# Varying a nanobody against an RNA helicase

The target is an RNA helicase from Pseudomonadota, possibly just one domain of it: MNELDTVVDWMLIRLNQDTCLYQDDVIDYLIKANLEHLTAENAEGNQVLRDKVLAVFKQKTLDDVVWVQRGLYWRFRVLEDEPSRMARW

The starting nanobody, numbered sequentially along its chain: EVQLVESGGGLVQPGGSLTLSCAASGSGITFSNMAWYRQAPGKKRELVAGILLNGWAGYMDSVKGRFTISRDNAKNSVYLQMNSLRAEDTAVYYCAAIAMSNWTKFYWGQGTLVTVSS

Every structure and every effect on binding described here is a computed prediction rather than a measurement.

## Y59→L

What happens when leucine replaces Y59 in the binder's CDR2? The mutant is disfavored by the calculation, so the starting design remains the baseline, the best design so far. The tyrosine only grazes target I13, and the leucine mutant cannot be placed reliably, so the contacts do not explain the result.

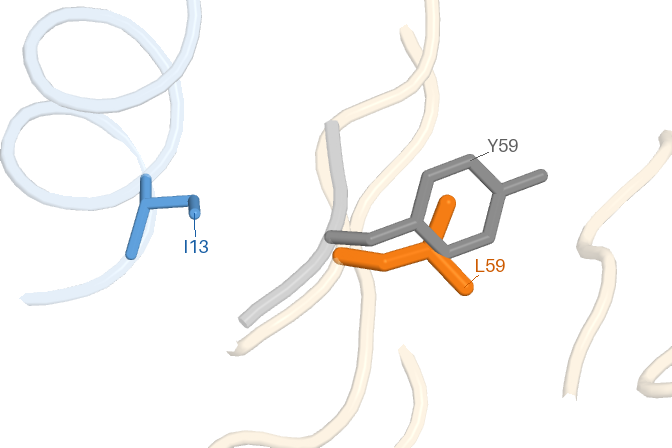
Y59→L beside target I13, with the old side chain in gray, the new one in orange and target residues in blue. In every panel, a dashed line is a polar contact in that particular model; the description keeps to bonds found in a majority of the models.

## I98→Y

How does tyrosine fare in place of I98 in CDR3? The modelled interaction gets weaker, and isoleucine stays. It rests against target F76, where a larger ring may not fit, although the mutant's placement is too uncertain to show this.

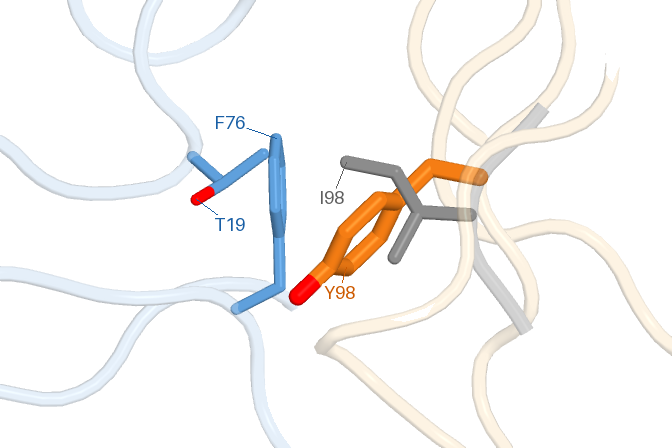
I98→Y with target T19 and F76.

## N33→Y

What does tyrosine do at N33 in CDR1? This change is predicted to destabilize the complex and is dropped. The asparagine hydrogen-bonds to target N16 and lies against target F76. Tyrosine might crowd that spot, but its own contacts are unresolved.

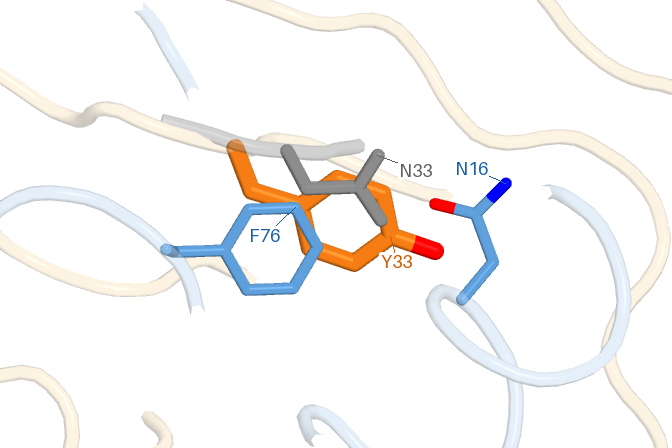
N33→Y with target N16 and F76.

## M100→R

What follows from putting arginine at M100 in CDR3? The mutant is inferior by the score, leaving the baseline as it is. Methionine leans on target L79, and their backbones share a hydrogen bond. A charged group may suit that nonpolar neighbor poorly, though no dependable model shows where arginine goes.

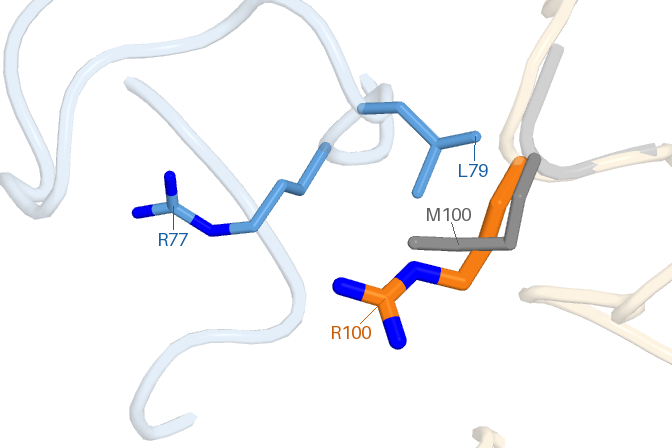
M100→R overlaid on the baseline's pose, with target R77 and L79.

## L53→I

Does it matter if L53 in CDR2 becomes its isomer, isoleucine? The mutant is predicted to bind more weakly, so leucine is retained. Its backbone hydrogen-bonds to target D64. Isoleucine branches closer to the backbone and could disturb that geometry, a tentative reading since the mutant's position is unclear.

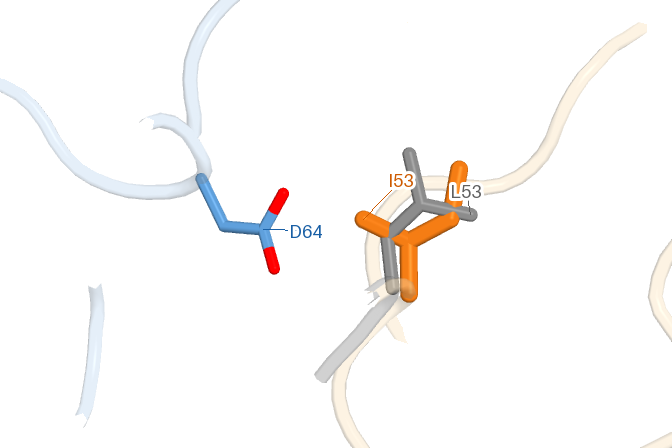
L53→I beside target D64.

## N54→Q

What if N54 in CDR2 grows by one methylene group? The calculation disfavors glutamine, and the baseline stands. Asparagine hydrogen-bonds to the backbone of target K60 and T61, touches target L62, and bonds to target D64 through both side chain and backbone. Such a network probably depends on exact reach, although glutamine's arrangement cannot be established.

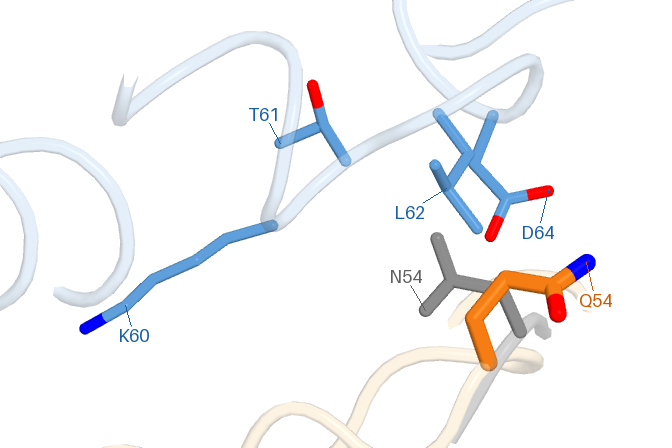
N54→Q with target K60, T61, L62 and D64.

## M100→A

How does trimming binder M100 to alanine turn out? The modelled interaction weakens, and methionine is kept. Alanine could in principle preserve the backbone bond to target L79, but the mutant has no trustworthy placement. Together with the arginine result, this suggests that both length and nonpolar character matter here.

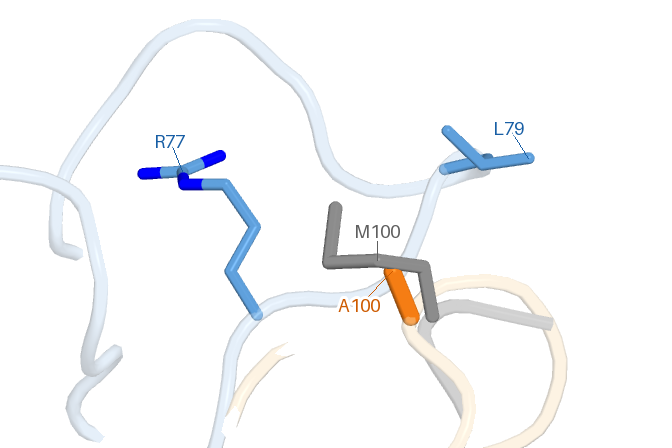
M100→A overlaid on the baseline's pose, with target R77 and L79.

## F106→R

What comes of exchanging F106 in CDR3 for arginine? The mutant is predicted to bind far more tightly and becomes the baseline. Phenylalanine sits against target T19, whereas arginine hydrogen-bonds to the backbone of target N16. A long hydrogen-bond donor probably suits this polar patch better than a nonpolar ring.

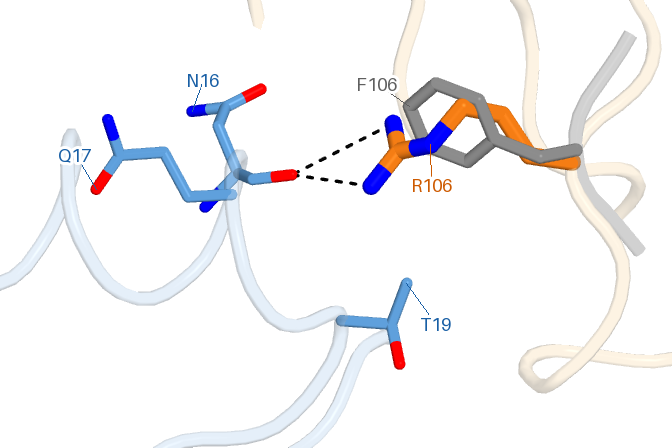
F106→R with target N16, Q17 and T19.

## W56→Y

How does tyrosine compare with W56 in CDR2? It is superior by the score and joins R106 in the baseline. Tryptophan touches target V8, L12, K60 and T61. Tyrosine gives up V8, keeps the others and adds a hydrogen bond to target D9. Pairing a hydroxyl with that acidic residue plausibly outweighs the lost contact.

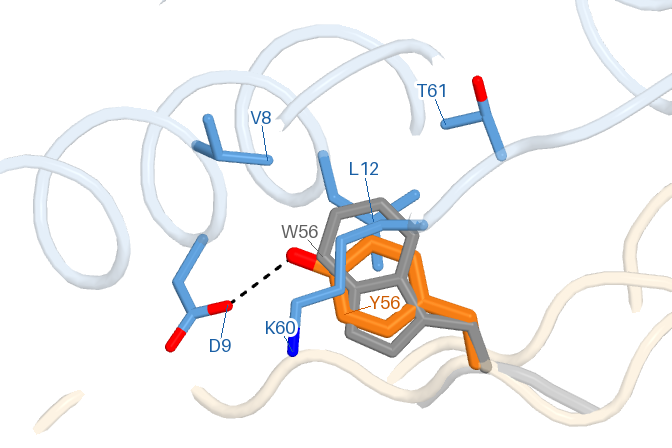
W56→Y with target V8, D9, L12, K60 and T61.

## I98→K

What is the effect of lysine at binder I98? The change is predicted to destabilize the complex greatly and is discarded. In this baseline, isoleucine meets target T19 and F76, while lysine reaches only F76. Less packing and a charge beside a hydrophobic surface may both contribute.

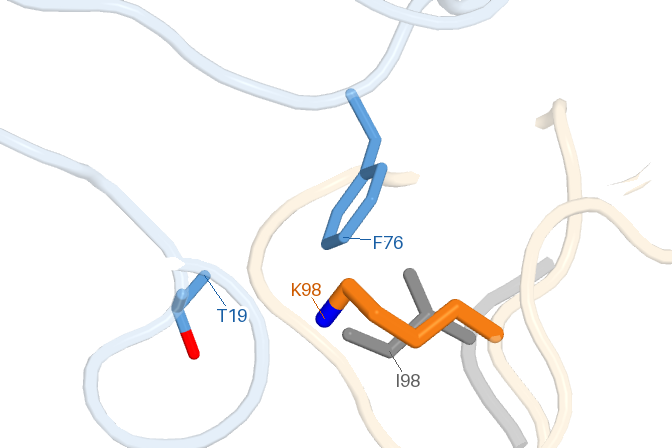
I98→K with target T19 and F76.

## Y59→R

Does arginine at binder Y59 make a difference? The calculation rates it about the same, so tyrosine stays. Either residue merely brushes target I13, and a new hydrogen bond from binder Y56 to the backbone of target D9 brings no evident gain. The position seems peripheral, although the earlier leucine result warns against assuming it accepts anything.

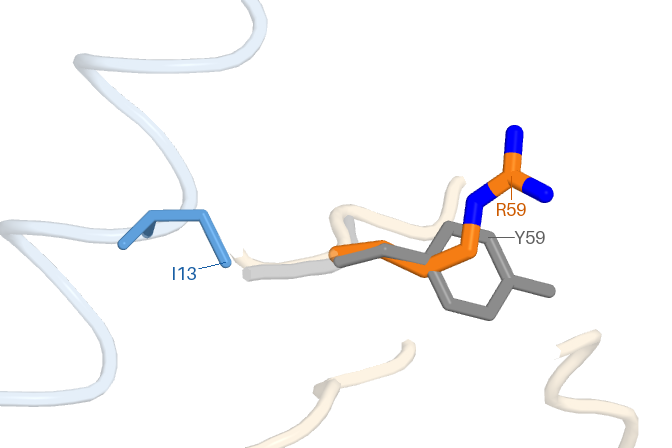
Y59→R beside target I13.

## Y56→F

What happens when binder Y56 loses its hydroxyl? The modelled interaction gets much weaker, and the baseline keeps tyrosine. Phenylalanine still contacts target L12, K60 and T61, and adds V8, but cannot hydrogen-bond to target D9. Tryptophan also lacks that bond, so both comparisons point to the hydroxyl as tyrosine's advantage.

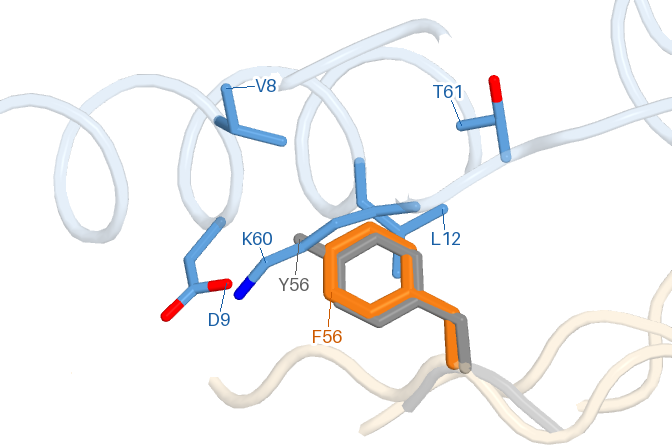
Y56→F with target V8, D9, L12, K60 and T61.

## W103→P

How does the complex respond to proline at W103 in CDR3? The mutant is far inferior by the score and is set aside. Tryptophan spreads across target T19, C20, Y73, R75 and V78, of which proline keeps only V78. Losing that broad surface is the likely cost, and proline may also constrain the loop.

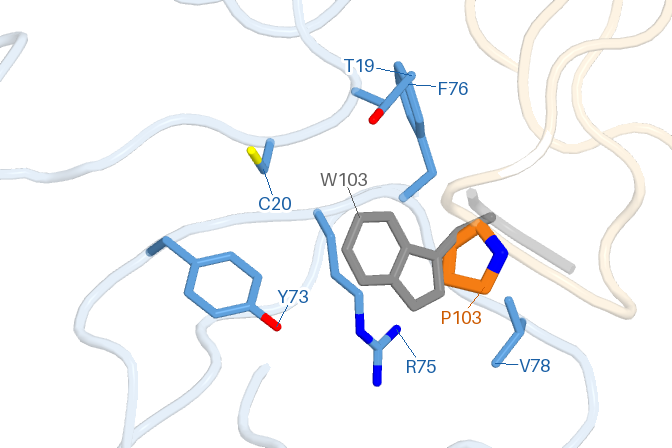
W103→P with target T19, C20, Y73, R75, F76 and V78.

## G58→Y

What if G58 in CDR2 becomes tyrosine? The change is predicted to stabilize the complex and enters the baseline. Glycine scarcely reaches target L12 and I13, while tyrosine settles against both and against target N16, to which it also hydrogen-bonds. The ring probably fills unused space along this helix.

Nearby contacts shift too. Around target N16, binder Y37 moves its hydrogen bond from backbone to side chain, R106 gains a bond, L47 gains contact and N33 loses its bond. Binder I98 also loses touch with target T19.

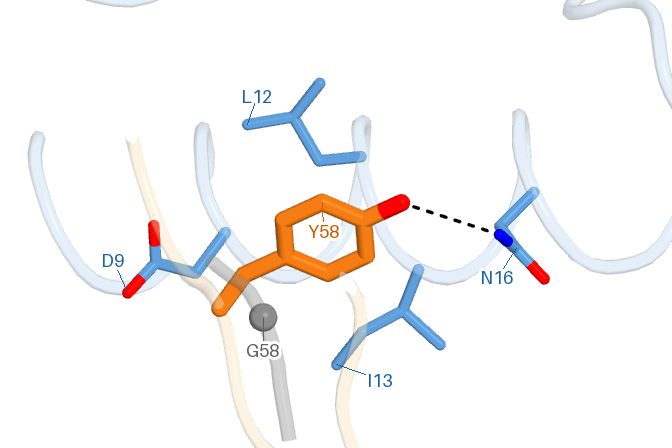
G58→Y with target D9, L12, I13 and N16.

## Y58→F

What happens when binder Y58 loses its hydroxyl? Predicted binding is essentially unchanged, and tyrosine remains. Phenylalanine covers the same target residues, L12, I13 and N16, without the hydrogen bond. Binder N33 regains its bond to target N16 as binder R106 loses one, and binder M100 slips away from target V78. Here the ring seems to supply the benefit, whereas position 56 depends on its hydroxyl.

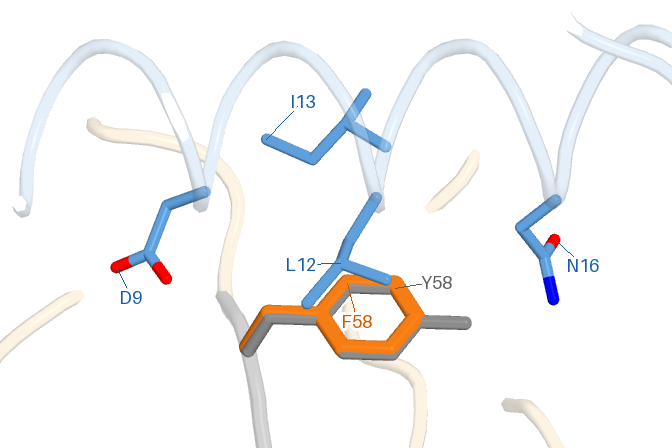
Y58→F with target D9, L12, I13 and N16.

## L52→N

How does asparagine fare at L52 in CDR2? It is strongly disfavored by the calculation, so leucine stays. Leucine nestles among target L12, T61, D64 and F76, while asparagine retains only D64. Elsewhere, binder N33 recovers its bond to target N16, and binder M60 loses contact with target I13. Since leucine and asparagine are similar in size, polarity in a partly hydrophobic site is the likely problem.

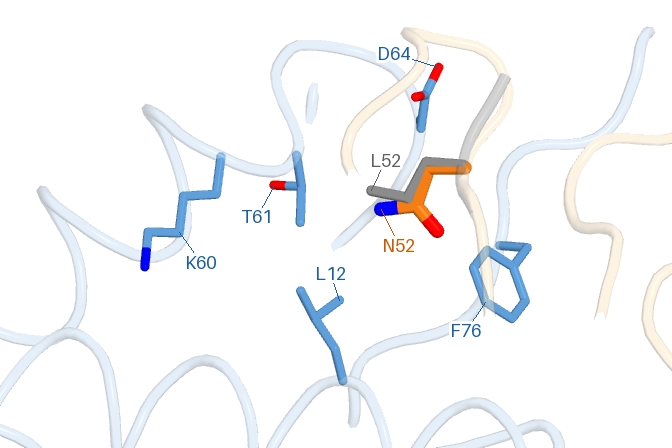
L52→N with target L12, K60, T61, D64 and F76.

## W56→Y, G58→Y and F106→R together

The best design of the series carries these three changes and is predicted to bind far more tightly than the starting nanobody.

Its sequence is: EVQLVESGGGLVQPGGSLTLSCAASGSGITFSNMAWYRQAPGKKRELVAGILLNGYAYYMDSVKGRFTISRDNAKNSVYLQMNSLRAEDTAVYYCAAIAMSNWTKRYWGQGTLVTVSS

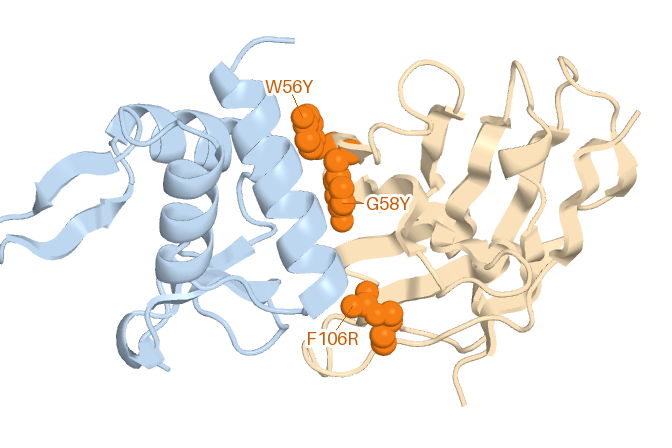
The whole final complex, with the target in pale blue, the binder in pale orange and the side chains that differ from the start as orange spheres.

## What this target wants from a binder

Along the target's helices, the predictions favor a CDR2 that combines packing with well-placed hydrogen bonds. That means nonpolar leucine at 52, short polar asparagine at 54, tyrosine at 56 to reach target D9, and either tyrosine or phenylalanine at 58 to cover target L12, I13 and N16.

In CDR3, they favor hydrophobic side chains facing the target's strand and loops: isoleucine at 98 against F76, methionine at 100 against L79, and broad tryptophan at 103. Arginine at 106 supplies hydrogen bonds around target N16 and Q17.

The calculations argue against positive charge at binder positions 98 and 100, tyrosine at 33 or 98, small residues at 100 or 103, asparagine at 52 and leucine at 59. Even conservative changes deserve care, since L53→I, N54→Q and Y56→F are all predicted to weaken binding.